Reading a nanobody interface on a NifU domain

The surface covered by this nanobody ran along a helix, through the following loop and onto neighbouring strands, mixing charged side chains with leucines and prolines. It belonged to the NIF system FeS cluster assembly NifU C-terminal domain-containing protein from Bacteroidota. All structures and binding outcomes here were computed, and none was measured.

Target sequence: MPNQKAPSMTLEERIQRALAEVRPYLESDGGGIELVRIEPPRVYVRLLGACHVCSVNHTTMKLGVENSVRNHAPEILEVVALDYGV

Starting nanobody: QVQLQESGGGLVQAGGSLRLSCAAAGRGFIIVRMGWFRQAPGKEREFVGTMNWDSGNTYYADSVKGRFIISRDNAKNTVYLQMNSLKPEDTAVYYCAAALRFPGRSGSTAYWGQGTQVTVSS

Predicted starting complex, target first:
């Protein structure tokens, strides 16, 4: 049975853990995710992969990422998915 | 179209209590999370606490744990902050914050209230 873990993690560490939790699902669909920056109450990520602009998959992946981030970092209210730039 | 309206701020002596309220006004949204941040003069805005709207679970900054209690009224789309055992260090503008979701949008959008001043005198 797991005991209490080491002392508290930083906000960035908690967000990276949240992203690591969802990354296998994104990669199984040919995608990925990178943390870009943290500006509470927002976090900025980049969704990777060939069909990152497909609206249905994009919406579902963003909601899943947001749920994971919310569970690990309660001070984050919004996850912003950045495009690949131009 | 969405407004967060805080109330309940004021002047109180150290050791006293205040209760802040914040109502989310508007239509067409689902509340995902509501909570409180604060900003003292010359300092960065800091997290105070939030509540997940579906579960009711609360999370607090270490500096306020045991003294501040977040509660809600689901029917009024309102979150409360009960502040007990207030210290001069709690003096700040308190901002209501909400994560709201609208149909047809990906994820939540963060919204802020206009702030309410809390001043704790010694």
């Amino acid at each position: 049975m797991p005991n209490q873990k080491a002392p508290s993690m930083t906000l960035e560490e908690r967000i990276q853990r949240a992203l690591a939790e969802v990354r296998p699902y994104l990669e199984s669909d040919g995608g990925g995710i990178e943390l870009v920056r943290i500006e509470p109450p927002r976090v900025y990520v980049r969704l990777l992969g060939a069909c990152h602009v497909c609206s249905v998959n994009h919406t579902t992946m963003k909601l899943g990422v947001e749920n994971s981030v919310r569970n690990h970092a309660p001070e984050i209210l919004e996850v912003v998915a950045l495009d690949y730039g131009v | 179209q969405v407004q967060l309206q805080e109330s309940g701020g004021g002047l109180v002596q150290a050791g006293g209590s205040l209760r802040l309220s914040c109502a989310a006004a508007g239509r067409g949204f689902i509340i995902v999370r509501m909570g409180w941040f604060r900003q003292a003069p010359g300092k960065e805005r800091e997290f105070v606490g939030t509540m997940n709207w579906d579960s009711g679970n609360t999370y607090y900054a270490d500096s306020v744990k045991g003294r501040f209690i977040i509660s809600r009224d689901n029917a009024k789309n309102t979150v409360y902050l009960q502040m007990n055992s207030l210290k001069p260090e709690d003096t700040a503008v308190y901002y209501c914050a909400a994560a709201l979701r609208f149909p047809g949008r990906s994820g939540s959008t963060a919204y802020w209230g206009q702030g309410t001043q809390v001043t704790v005198s010694s």

Numbering is sequential along each chain and follows no antibody scheme. Each candidate was built from the best design so far, the incumbent, and compared with it. Edits always refer to the binder.

The first candidate carried T50M in CDR2, where Thr50 hydrogen-bonded to the backbone of target Pro74. The predicted read was probably no real difference in affinity, so threonine stayed. Met50 gave up the bond and rested against target Leu77, perhaps trading one modest contact for another.

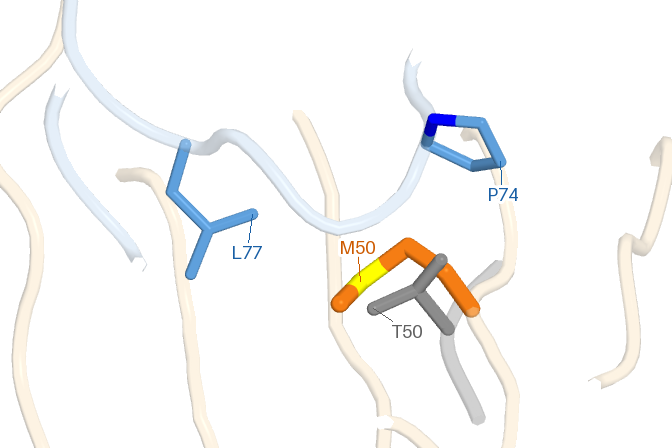
T50M beside target Pro74 and Leu77, with the old side chain gray, the new one orange and target residues blue. Each close-up shows one of several predicted models, with close polar atoms joined by dashes; some don't hold up in repeat predictions, and the text doesn't count them.

G107E changed a CDR3 glycine that grazed target Leu63 and Glu66. As modelled, it likely disfavored complex formation, and it was dropped. No reliable pose emerged to explain why, though the site may have needed glycine's small size or flexibility.

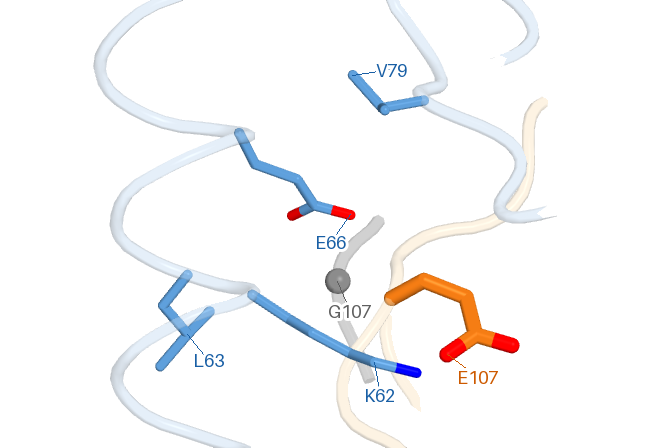
G107E with target Lys62, Leu63 and Glu66.

R33F replaced CDR1 Arg33, which lay against target Arg70 and Leu77 and hydrogen-bonded to the backbone of Arg70 and Pro74, bringing two positive charges close together. The predicted call was greatly reduced binding, and the incumbent stood. The candidate could not be placed with confidence. A phenyl ring cannot donate those hydrogen bonds, which may have outweighed any relief of repulsion.

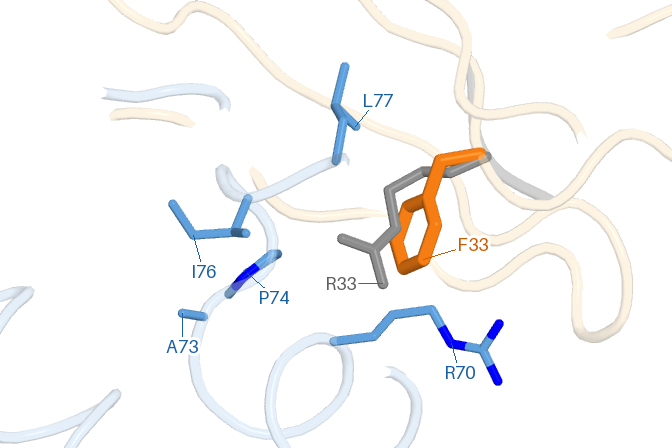
R33F, laid onto the earlier pose, with target Arg70, Pro74 and Leu77.

R33Q replaced the same arginine, with its backbone bonds and its charge beside target Arg70. The computed read was a probable gain in affinity, and this became the incumbent. Gln33 kept the bond to the target's Pro74 backbone and the packing against Arg70 and Leu77, and also hydrogen-bonded to Arg70. A neutral amide apparently preserved the useful polar contacts without the repulsion.

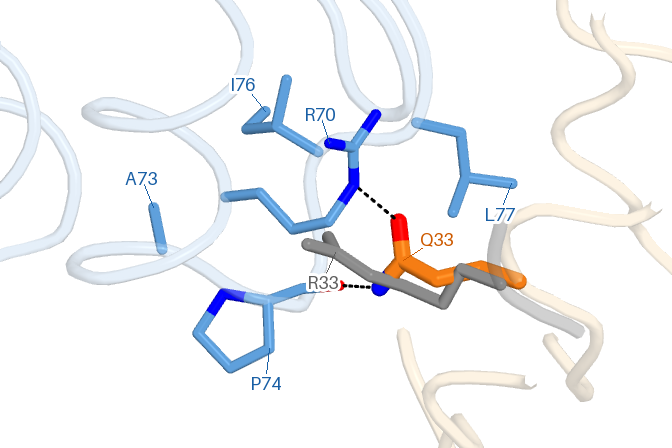
R33Q with target Arg70, Pro74 and Leu77.

S108A and A110L came together in CDR3. Ser108 hydrogen-bonded to target Glu66 and Arg70, with a backbone bond to Glu66 as well, while Ala110 made backbone bonds to target Arg42 and Glu78. The pair was predicted to favor complex formation, and both edits were carried forward. Ala108 retained only the backbone bond to Glu66. Leu110 kept the one to Glu78 and settled against target Pro41, Arg42, Leu77 and Glu78. Added nonpolar burial was a plausible reason, but neither edit was tested alone.

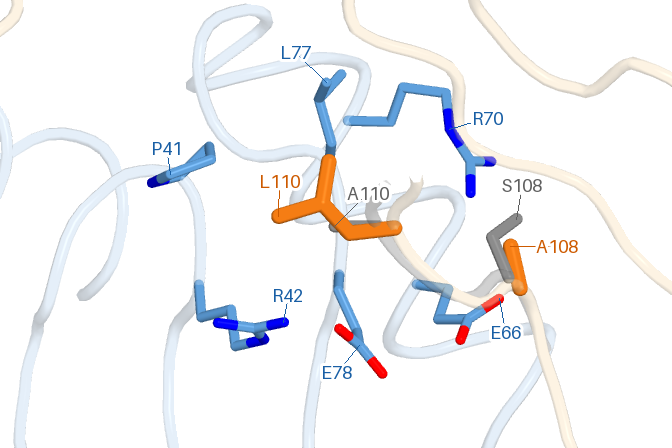
S108A and A110L with target Pro41, Arg42, Glu66, Arg70, Leu77 and Glu78.

R101P altered a CDR3 arginine that only brushed target Leu63. The predicted call was a large reduction in binding, and arginine stayed. There was no dependable pose, and so faint a contact explained little. Proline restricts the backbone and lacks an amide hydrogen, so it may have distorted the loop.

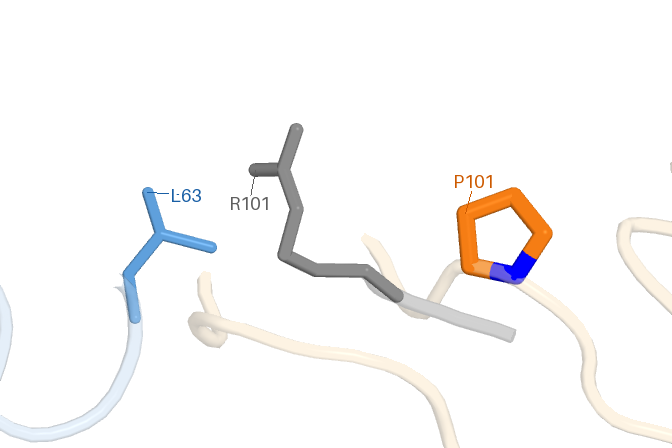
R101P with target Leu63.

G107D returned to the glycine, now in light contact with target Lys62, Leu63 and Glu66. The modelled read was probably a large loss in affinity, and the edit was discarded. As with glutamate, no trustworthy pose resulted. Losing glycine may again have strained the loop, with repulsion from Glu66 a possible extra cost.

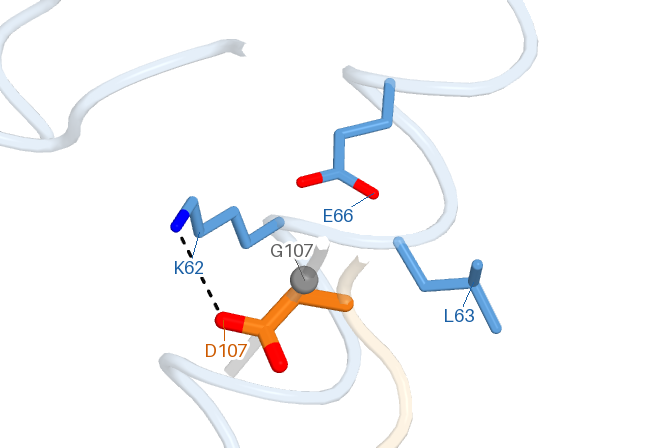
G107D with target Lys62, Leu63 and Glu66.

A99N and L110N changed two CDR3 residues that both touched target Leu77, with Leu110 also covering target Pro41, Arg42 and Glu78. Together they were predicted to disfavor complex formation strongly, and neither was kept. The pose was uncertain. Burying amides against a leucine costs them their bonds to water, a possible explanation, though the loss could not be assigned to either edit.

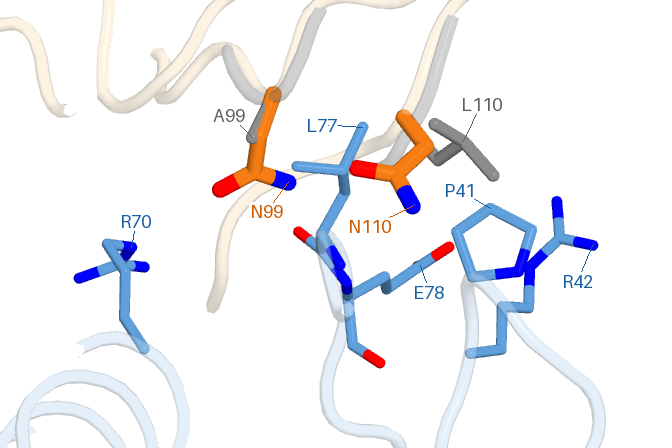
A99N and L110N, laid onto the earlier pose, with target Pro41, Arg42, Leu77 and Glu78.

V32I enlarged a CDR1 valine that leaned on target Arg70. The predicted call was essentially unchanged binding, so valine remained. Ile32 leaned on the same arginine, and its extra carbon seemed to find nothing new.

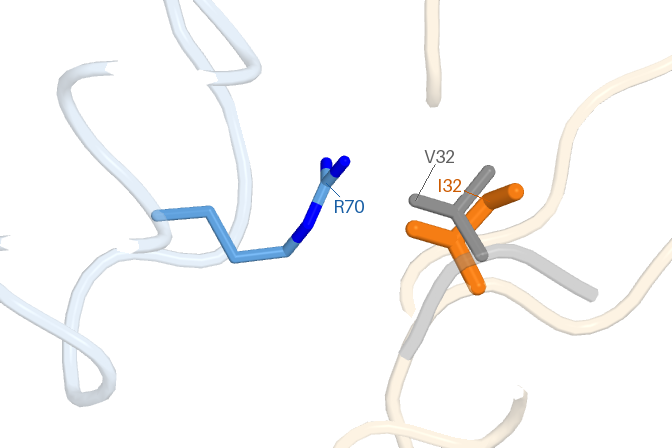
V32I with target Arg70.

A99L put a larger nonpolar side chain where Ala99 met target Leu77. The computed read was a probable steep fall in affinity, and alanine stayed. No pose could be trusted. Since the candidate containing Asn99 had also fared badly, lack of room was a simpler inference than polarity alone.

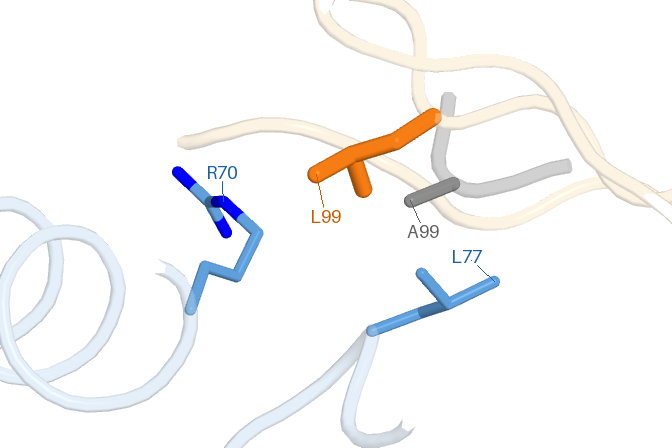
A99L with target Arg70 and Leu77.

T109V and L110Y changed adjacent CDR3 residues. Thr109 scarcely reached target Glu78, whereas Leu110 sat against target Pro41, Arg42, Leu77 and Glu78. By prediction, the pair likely disfavored complex formation by a wide margin, and the incumbent held. Without a reliable pose, the cause stayed open: tyrosine may have been too bulky, or the threonine hydroxyl may have mattered.

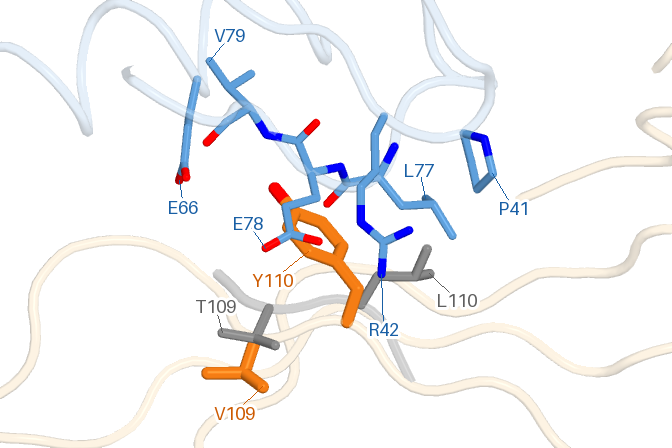
T109V and L110Y, laid onto the earlier pose, with target Pro41, Arg42, Leu77 and Glu78.

V32P and Q33I changed two residues resting on target Arg70, with Gln33 also hydrogen-bonding to it and to the target's Pro74 backbone. The predicted call was reduced binding, and both were dropped. Pro32 and Ile33 still touched Arg70, and Ile33 reached target Leu77, but the glutamine's bonds vanished, as did a backbone bond from binder Ser106 to target Lys62. This fitted a need for hydrogen bonding at position 33, although proline may have contributed.

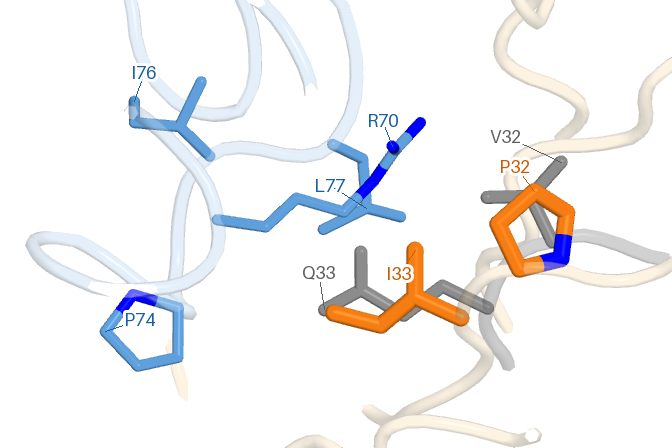
V32P and Q33I with target Arg70, Pro74 and Leu77.

V32Y and G107Q replaced the valine on target Arg70 and the glycine skimming target Lys62, Leu63 and Glu66. The modelled read was probably much lower affinity, and neither was retained. Tyr32 still met Arg70, and Gln107 gained a hydrogen bond to Lys62. However, binder Ser106 and Leu110 lost their backbone bonds to target Lys62 and Glu78, respectively. Either edit might have unsettled CDR3 by more than the new bond could repay.

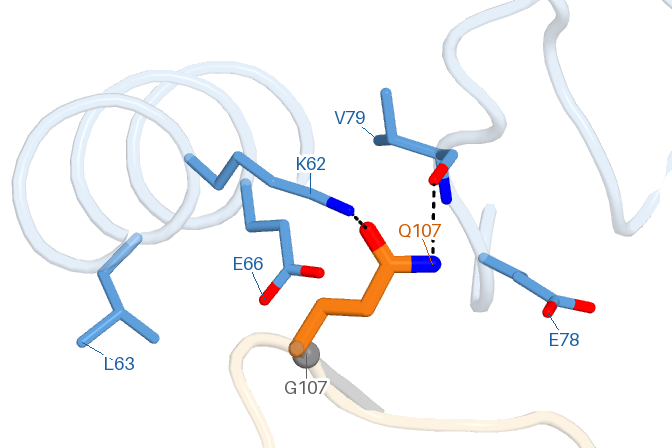
G107Q with target Lys62, Leu63, Glu66 and Glu78.

Y59G removed a CDR2 ring that lay against target Pro74. In the model it likely favored complex formation, and this candidate became the incumbent. Gly59 hardly touched Pro74, but binder Phe47, in the framework, now packed against that proline. Removing the tyrosine may have let the target loop sit more snugly against the framework, so a visible contact was not necessarily a helpful one.

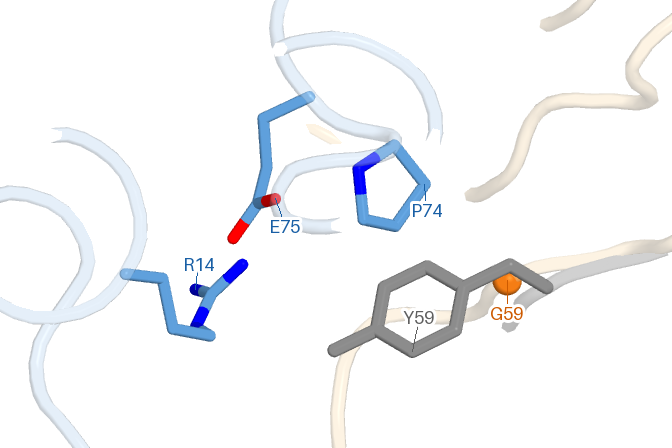
Y59G with target Arg14, Pro74 and Glu75.

L110F exchanged the leucine lying on target Pro41, Arg42, Leu77 and Glu78 for an aromatic residue. The predicted call was sharply reduced binding, and leucine stayed. Phe110 touched the same residues and made a backbone bond to Glu78, yet binder Phe37 lost contact with target Leu77, and binder Ser106 with target Thr59. The ring may have fitted locally at the expense of the surrounding interface.

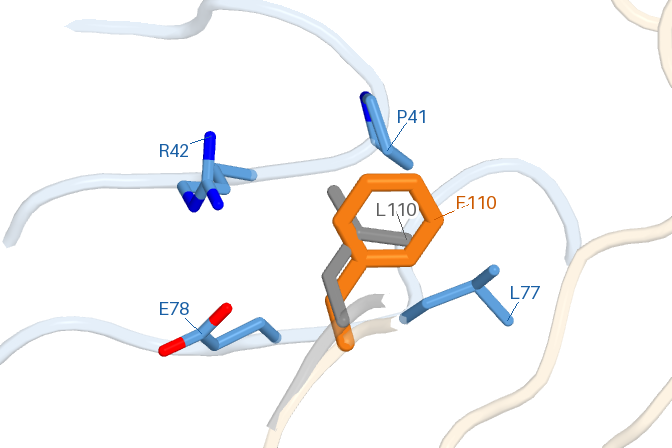
L110F with target Pro41, Arg42, Leu77 and Glu78.

G59R placed a long, charged side chain where glycine just reached target Pro74. The computed read was a probable large loss in affinity, and glycine was kept. Arg59 touched Pro74 but came close to the like charge of target Arg14. The pose shifted, and binder Phe47 left Pro74. As with tyrosine, bulk here seemed to compete with Phe47, and repulsion probably added to the cost.

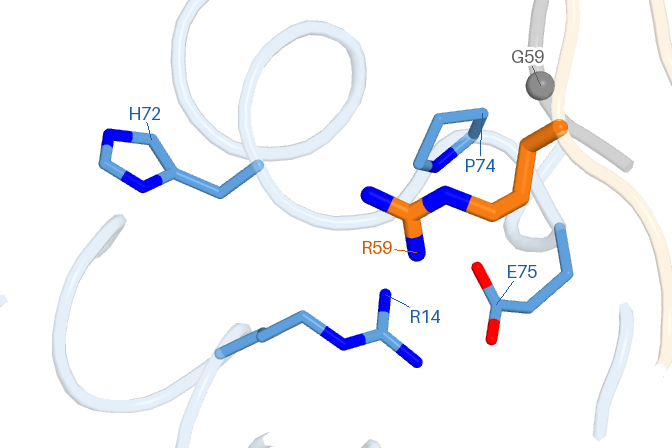
G59R with target Arg14, Pro74 and Glu75.

G107R put a positive charge at the glycine bordering target Lys62, Leu63 and Glu66. As predicted by the model, it likely disfavored complex formation, and the incumbent remained. Arg107 lay against target Glu78 and formed a salt bridge with it, so the new contacts did not explain the loss. Candidates with acidic, neutral and basic replacements had all fallen behind, suggesting that glycine's size or backbone freedom mattered more than charge.

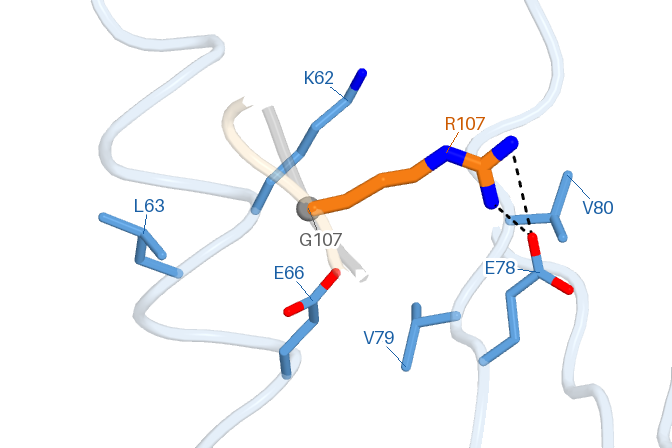
G107R with target Lys62, Leu63, Glu66 and Glu78.

The best design overall carried R33Q, Y59G, S108A and A110L. It was predicted to bind far better than the starting nanobody, with moderate confidence in its modelled interface.

Final nanobody: QVQLQESGGGLVQAGGSLRLSCAAAGRGFIIVQMGWFRQAPGKEREFVGTMNWDSGNTGYADSVKGRFIISRDNAKNTVYLQMNSLKPEDTAVYYCAAALRFPGRSGATLYWGQGTQVTVSS

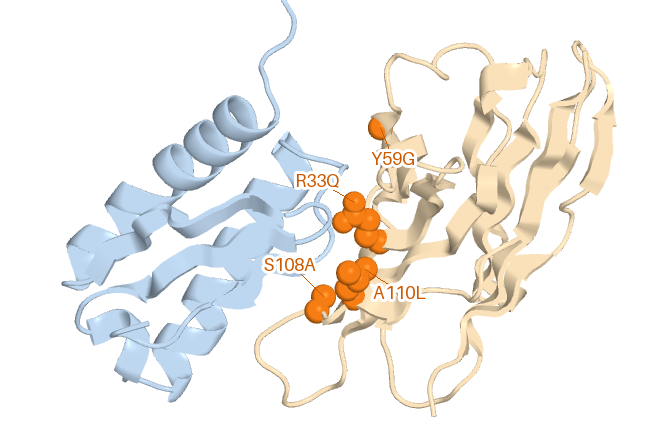
The whole final complex, with the target pale blue, the binder pale orange and side chains that differ from the start as orange spheres.

The predictions favored a binder that met target Arg70 and the Pro74 backbone with a neutral hydrogen-bonding side chain, glutamine, at position 33, beside valine or isoleucine at 32. Around target Pro41 and Leu77 they favored closely sized nonpolar residues: alanine at binder position 99 and leucine at 110, the latter introduced together with Ala108. Binder Phe37 and Trp112 completed that patch, while Ser106 and the Ala108 backbone met the target helix at Thr59 and Glu66. Near target Pro74, glycine at binder position 59 appeared to leave room for Phe47, and position 50 accepted threonine or methionine.

The same predictions argued against binder arginines facing target Arg70 or Arg14, purely nonpolar residues at 33, larger residues at 99, aromatic rings and possibly polar residues at 110, proline at 101, and every tested replacement of Gly107. Overall, they favored side chains that fitted without displacing their neighbours' contacts, even over those that offered a new hydrogen bond or salt bridge.